Researcher: The target is a ferrous iron transporter FeoA-like domain-containing protein from unclassified Bacillota.

Target sequence: MEKRRMGLDALRPGEYGVLREILMPGEAKARMEELGLLPETELSCLYRAPHASPAAYAVGGAVFALRKKDAAQIVVEAVR

Starting nanobody, numbered sequentially along the chain: QVQLVESGGGSVQPGESLRLSCQASGRTVSDMVMAWYRQAPGKQRELVARIFGNGNTRYGDSAWGRFTISRDNTRNTVYLQMTSLNVEDTAVYYCNGITIELGDELTIDQYWGRGTQVTVSS

Folding the sequences together gives this model.
Amino acid sequence: MEKRRMGLDALRPGEYGVLREILMPGEAKARMEELGLLPETELSCLYRAPHASPAAYAVGGAVFALRKKDAAQIVVEAVR
Amino acid sequence: QVQLVESGGGSVQPGESLRLSCQASGRTVSDMVMAWYRQAPGKQRELVARIFGNGNTRYGDSAWGRFTISRDNTRNTVYLQMTSLNVEDTAVYYCNGITIELGDELTIDQYWGRGTQVTVSS
Repeated sequence: MEKRRMGLDALRPGEYGVLREILMPGEAKARMEELGLLPETELSCLYRAPHASPAAYAVGGAVFALRKKDAAQIVVEAVR
Repeated sequence: QVQLVESGGGSVQPGESLRLSCQASGRTVSDMVMAWYRQAPGKQRELVARIFGNGNTRYGDSAWGRFTISRDNTRNTVYLQMTSLNVEDTAVYYCNGITIELGDELTIDQYWGRGTQVTVSS
């Protein structure tokens, strides 16, 4: 499968990727890590509102919403 | 209140097939993102298959090519057809449903079944 790096905001519903890096600093990064957003974890996009904001994502059994500006700071390697 | 009830688990030999069912109540399965997860002893719960409201599907790496998720809206039921089972497929299989609604903000609710045991042994 072809792999490419992108912001999480670029995943469409039904697509998935492997988390590579969180660019958010400090407490925001810590909150993402508490949701299970750790390097090498798989993320799926479940829903994407018009203009890609907000969107819903799944990590393991956890589901959460992010605005586009926040999702763009999470780097994933898309797998499909 | 949404409720999800799994059935169809059991003991089989390697190479055999099994079909799991998840009957939903309180919400139409086509209005949810439905999925099957599994958890083997000592391992983390992992995605097996997901079906979106529009019918698109996604499979976990261990299930790809062998398992099929489908749904029957008339029976309000989601299925997991498992073929070519092997010992590594032994786990508790959980039905999962997610509702997502856009209002002033995004509202997400998640529902889990109690699980059904699948055991593959010779």

Modeller: Every structure and effect described here comes from a structure prediction model, with no binding measurements behind it.

Researcher: What does I108V do in the nanobody's CDR3?

Modeller: Predicted affinity decreases. Ile108 rests against the target's Val63, Phe64 and Ala65, whereas the shorter valine reaches only Val63. The binder's Gln110 also settles against Val63, but apparently does not make up for the lost hydrophobic cover. The starting design remains the current lead.

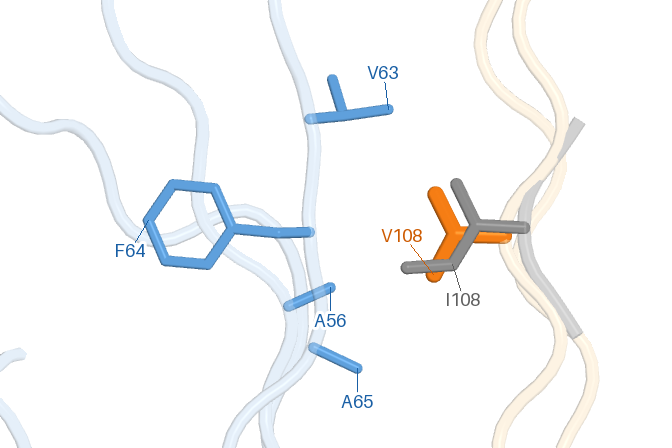
I108V is shown with the old side chain in gray, the new one in orange, and target residues Ala56, Val63, Phe64 and Ala65 in blue. Throughout, dashed lines are the polar contacts of just the one model drawn; only those that persist from model to model count as bonds in the text.

Researcher: And G53L, in CDR2?

Modeller: Predicted affinity increases, and this becomes the current lead. Neither glycine nor leucine touches the target consistently, so direct contacts do not explain the gain. Replacing a flexible glycine might steady the loop.

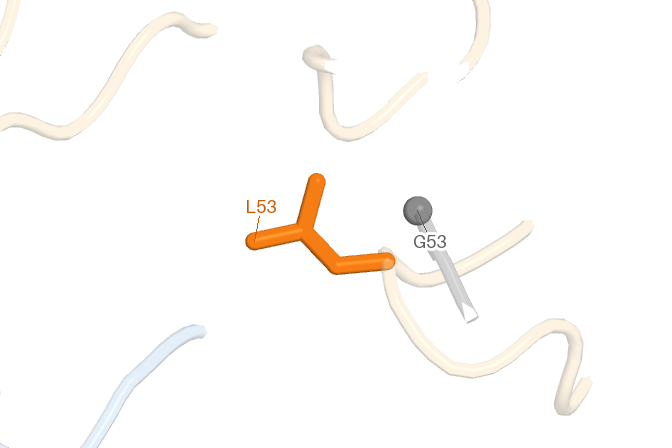
G53L is shown, with no target residue near enough to draw.

Researcher: What about L102M+I108S+Q110V, all in CDR3?

Modeller: Here predicted affinity decreases. Met102 trades the target's Ala49 for Tyr47 and Pro54. In the current lead, Ile108 covers target Ala56 and Val63 through Ala65, but small, polar serine only grazes Val63. Val110 touches Val63 while giving up glutamine's hydrogen bond to the target's Gly61 backbone. Either loss could matter, and the design is set aside.

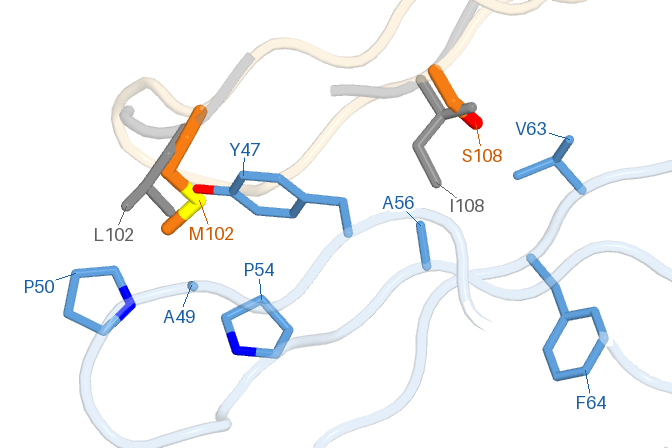
L102M and I108S are shown near target Tyr47, Ala49, Pro54, Ala56 and Val63.

Researcher: How does F52W+L102H+I108L fare?

Modeller: Predicted affinity decreases sharply. In CDR2, Trp52 keeps phenylalanine's contacts with target Gly14 and Leu46 and adds hydrogen bonds to the Cys45 and Leu46 backbone. His102 stays on target Ala49 and hydrogen-bonds to Tyr47, while Leu108 retains isoleucine's partners. The contacts do not account for the drop, and none of these substitutions is kept.

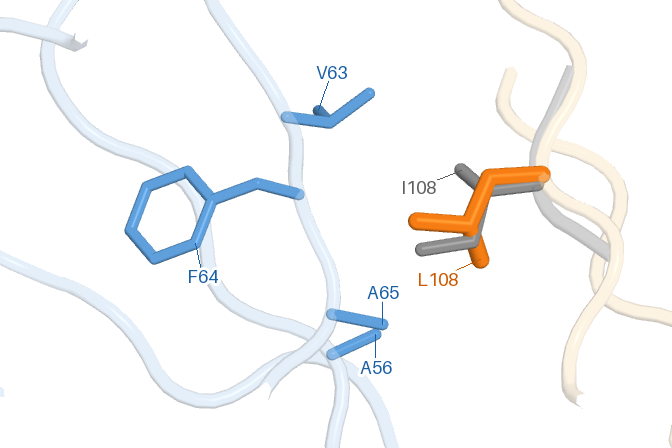
I108L is shown beside target Ala56, Val63, Phe64 and Ala65.

Researcher: What happens with F52Y alone?

Modeller: It decreases predicted affinity, so Phe52 stays. Both rings lie against the target's Gly14 and Leu46. The added hydroxyl finds no hydrogen bond on the target, though the unchanged contacts leave the cause unclear.

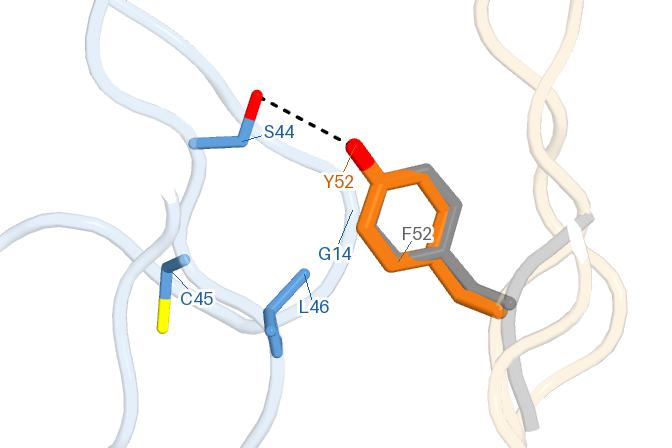
F52Y is shown with target Gly14, Ser44, Cys45 and Leu46.

Researcher: And R58K+I108Y?

Modeller: There is a large decrease in predicted affinity. Lys58 in CDR2 preserves arginine's contact with target Tyr16 and its salt bridge to Glu42. Tyr108 hydrogen-bonds to the target's Val63 backbone but loses Ala56 and Ala65, and the binder's Leu106 also leaves Ala65. The bulky ring may fit this patch poorly, although lysine could share the blame. The current lead stands.

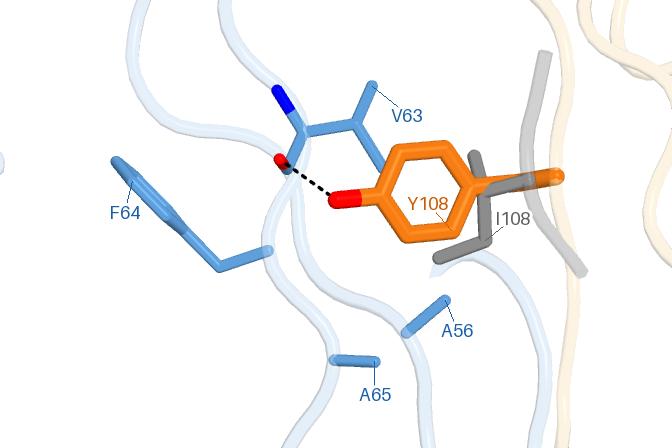
I108Y is shown against target Ala56, Val63, Phe64 and Ala65.

Researcher: What comes of I100F+L102F+L106S in CDR3?

Modeller: Predicted affinity decreases steeply, and the model cannot place the nanobody reliably. In the current lead, which stays, Ile100 touches target Leu46 and Tyr47, Leu102 touches Ala49, and Leu106 spans Tyr47, Pro54, Ala55, Ala56 and Ala65. Serine could hardly fill that broad hydrophobic footprint, making it a plausible but unproven culprit.

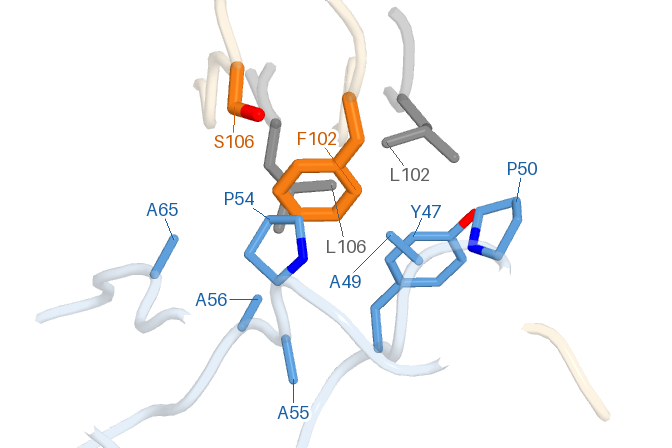
L102F and L106S are shown with target Tyr47, Ala49, Pro54, Ala55 and Ala56.

Researcher: How about F52P+I98V+L106Y?

Modeller: This also brings a large decrease in predicted affinity, with no dependable binding mode to inspect. Proline removes the ring that lies on target Gly14 and Leu46, valine shortens a CDR3 side chain touching Leu46 and Val63, and tyrosine may crowd Leu106's site. Their effects cannot be separated, and the design is dropped.

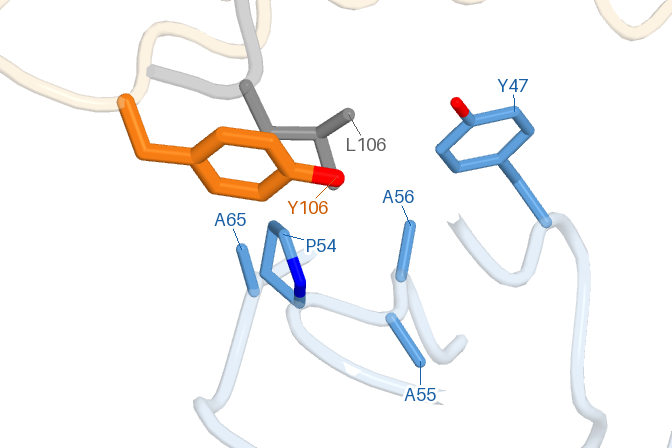
L106Y is shown among target Tyr47, Pro54, Ala55, Ala56 and Ala65.

Researcher: What does F52Y+G103T give?

Modeller: Predicted affinity decreases, leaving the current lead in place. Tyr52 again matches phenylalanine's contacts. Position 103 in CDR3 makes no lasting contact as either residue, but neighbouring Leu102 loses the target's Ala49. Threonine may reshape the loop, though F52Y already causes a decrease by itself in this background.

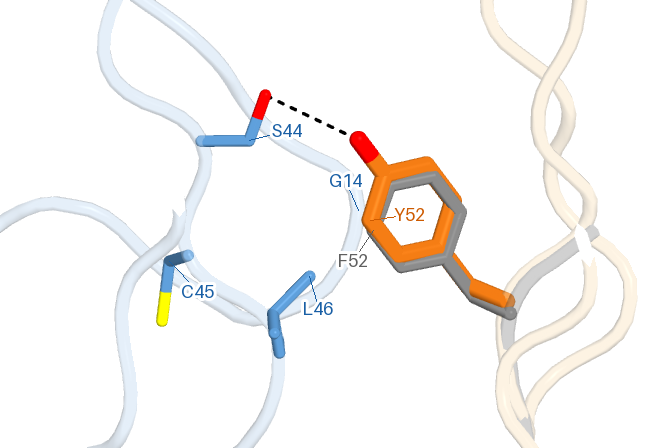
F52Y is shown next to target Gly14, Ser44, Cys45 and Leu46.

Researcher: And the single substitution L102I?

Modeller: Predicted affinity decreases greatly, so leucine stays. Leu102 reaches Ala49 in a target loop, while isoleucine sits against Tyr47 on the adjoining strand. The two are equal in size and similarly hydrophobic, which suggests that shape matters: branching next to the backbone may keep isoleucine from reaching the loop.

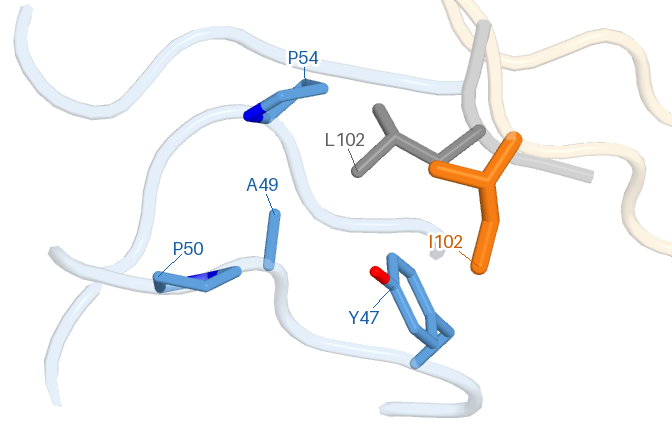
L102I is shown with target Tyr47, Ala49, Pro50 and Pro54.

Researcher: What is the result of I100F+I108V?

Modeller: Predicted affinity increases, making this the current lead. Phe100 keeps isoleucine's contacts with target Leu46 and Tyr47 and extends to Ala56. Val108 withdraws from Ala56, Phe64 and Ala65, holding only Val63.

Researcher: Yet I108V is unfavorable on its own in the starting design.

Modeller: Yes, so the gain probably comes from phenylalanine or from the pairing. The larger ring may occupy space near target Ala56 that valine frees, but there is no design with I100F alone to settle it.

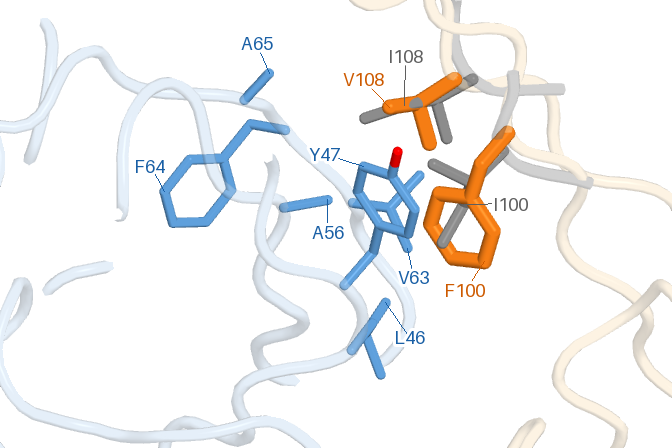
I100F and I108V are shown with target Leu46, Tyr47, Ala56, Val63, Phe64 and Ala65.

Researcher: How does L53F+R58Y compare?

Modeller: It decreases predicted affinity by a wide margin and is not kept. Phe53, like leucine, only brushes the target. Tyr58 still touches target Tyr16 and hydrogen-bonds to Glu42, but a neutral side chain cannot preserve the salt bridge, which is a likely cost. The binder's Ile98 also loses target Val63, and its Leu106 loses Ala55.

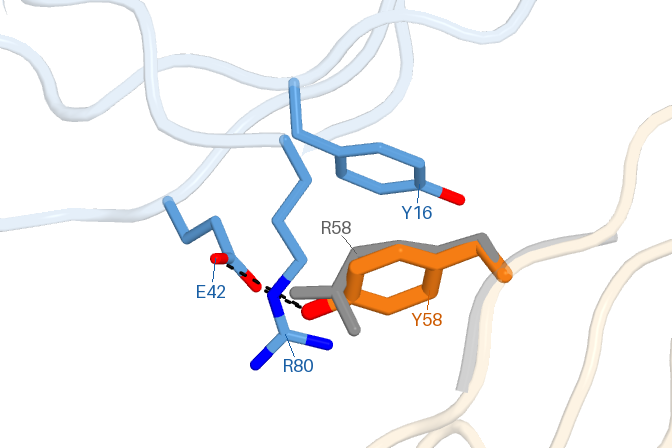
R58Y is shown near target Tyr16, Glu42 and Arg80.

Researcher: What does F52Y do in the current lead, now carrying Phe100 and Val108?

Modeller: Predicted affinity is essentially unchanged, and the current lead stays. The ring still lies on target Gly14 and Leu46, while the binder's Leu53 now rests on Tyr47 and its Arg58 hydrogen-bonds to Ser44. Since the same substitution is unfavorable earlier, its effect seems to depend on the surrounding residues.

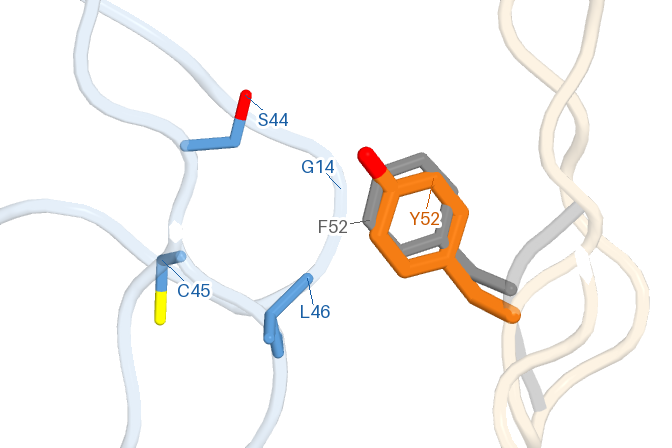
F52Y is shown alongside target Gly14, Ser44, Cys45 and Leu46.

Researcher: And F52Y+I98V+L102Y?

Modeller: Predicted affinity increases, and all three substitutions enter the current lead. Tyr52 retains its partners, and Val98 keeps target Leu46 but releases Val63. Tyr102 reaches beyond target Ala49 to Pro50 and Pro54. The binder's Arg50 and Arg58 both gain hydrogen bonds to target Ser44, and framework Trp112 meets Gly61. Aromatic rings pack well against prolines, so Tyr102 is a plausible contributor, though its effect is not isolated.

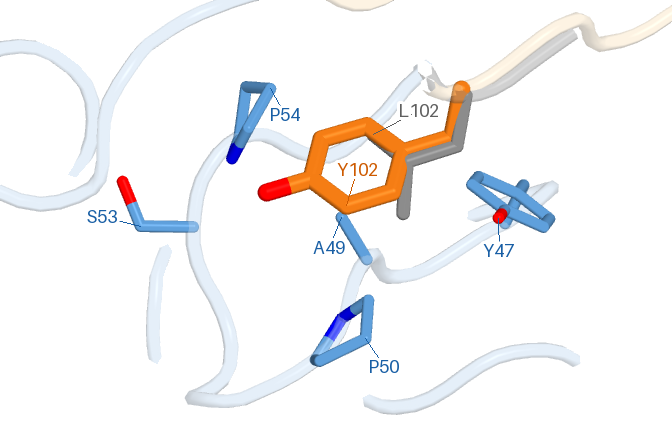
L102Y is shown by target Tyr47, Ala49, Pro50, Ser53 and Pro54.

Researcher: What about R50K+L106I?

Modeller: Predicted affinity decreases heavily, and the modelled placement becomes unreliable. In the current lead, which is retained, Arg50 of CDR2 hydrogen-bonds to target Ser44 and lies on Leu46, while Leu106 touches Tyr47, Pro54 and Ala55. Lysine lacks arginine's flat, hydrogen-bonding head, and isoleucine branches differently from leucine. Either could upset the fit.

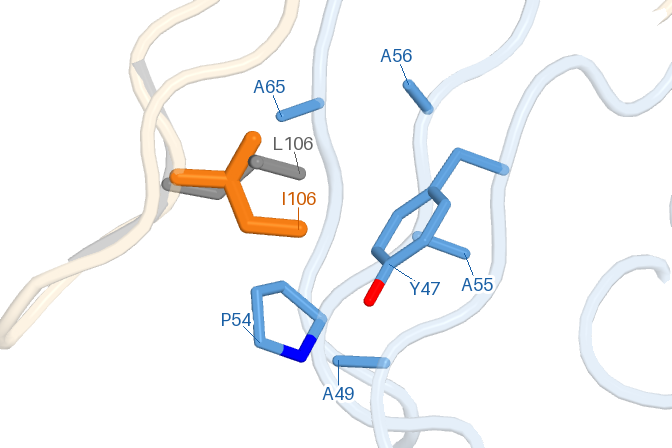
L106I is shown with target Tyr47, Pro54, Ala55, Ala56 and Ala65.

Researcher: And E101D in CDR3?

Modeller: Predicted affinity holds about level, so Glu101 stays. Neither acidic side chain engages the target consistently. Nearby, the binder's Val108 gains target Ala56, while its Tyr102 loses Pro54 and its Leu106 loses Ala55, with little net effect.

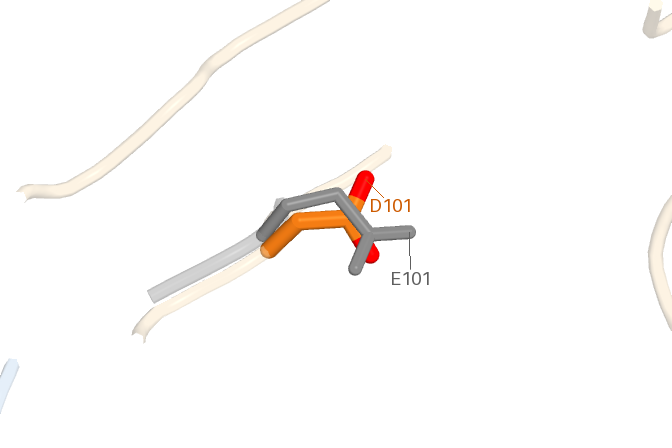
E101D is shown, with no target residue within drawing distance.

Researcher: Which design is best overall?

Modeller: The one carrying F52Y+G53L+I98V+I100F+L102Y+I108V. Its predicted affinity is far above that of the start, and its interface is modelled with confidence.

Final sequence: QVQLVESGGGSVQPGESLRLSCQASGRTVSDMVMAWYRQAPGKQRELVARIYLNGNTRYGDSAWGRFTISRDNTRNTVYLQMTSLNVEDTAVYYCNGVTFEYGDELTVDQYWGRGTQVTVSS

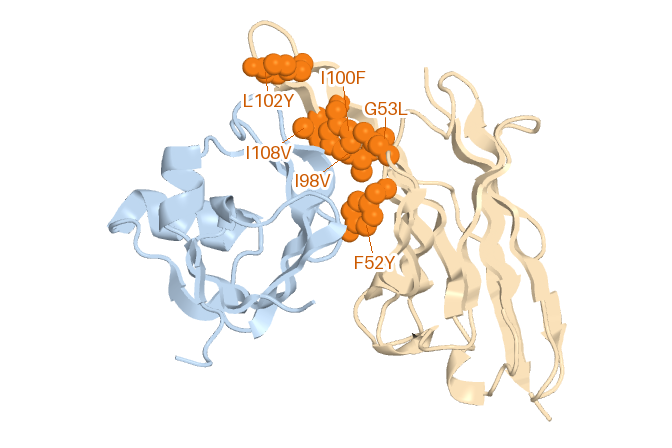
The final complex is shown with the target in pale blue, the binder in pale orange, and side chains that differ from the start as orange spheres.

Researcher: So what does this target want from a binder?

Modeller: The predictions favor close hydrophobic cover of the target's strands around Leu46, Tyr47, Ala56 and Val63. CDR3 supplies it with Phe100 accompanied by the smaller Val98 and Val108, while Leu106 lies on target Tyr47, Pro54 and Ala55, and Tyr102 covers the loop prolines. Gln110 hydrogen-bonds to the target's Gly61 backbone, with framework Tyr37 and Trp112 packed against the same glycine.

In CDR2, they favor phenylalanine or, depending on background, tyrosine at 52 over target Gly14 and Leu46, and leucine over glycine at 53. Arginines at 50 and 58 serve target Ser44, and Arg58 also pairs with Glu42.

They disfavor isoleucine at 102 and shortening Ile108 by itself. Designs that replace Leu106 or either arginine, or put serine, leucine or tyrosine at 108, also fare poorly, though always with other substitutions present. Even conservative swaps can be costly here, and extra hydrogen bonds do not guarantee higher predicted affinity.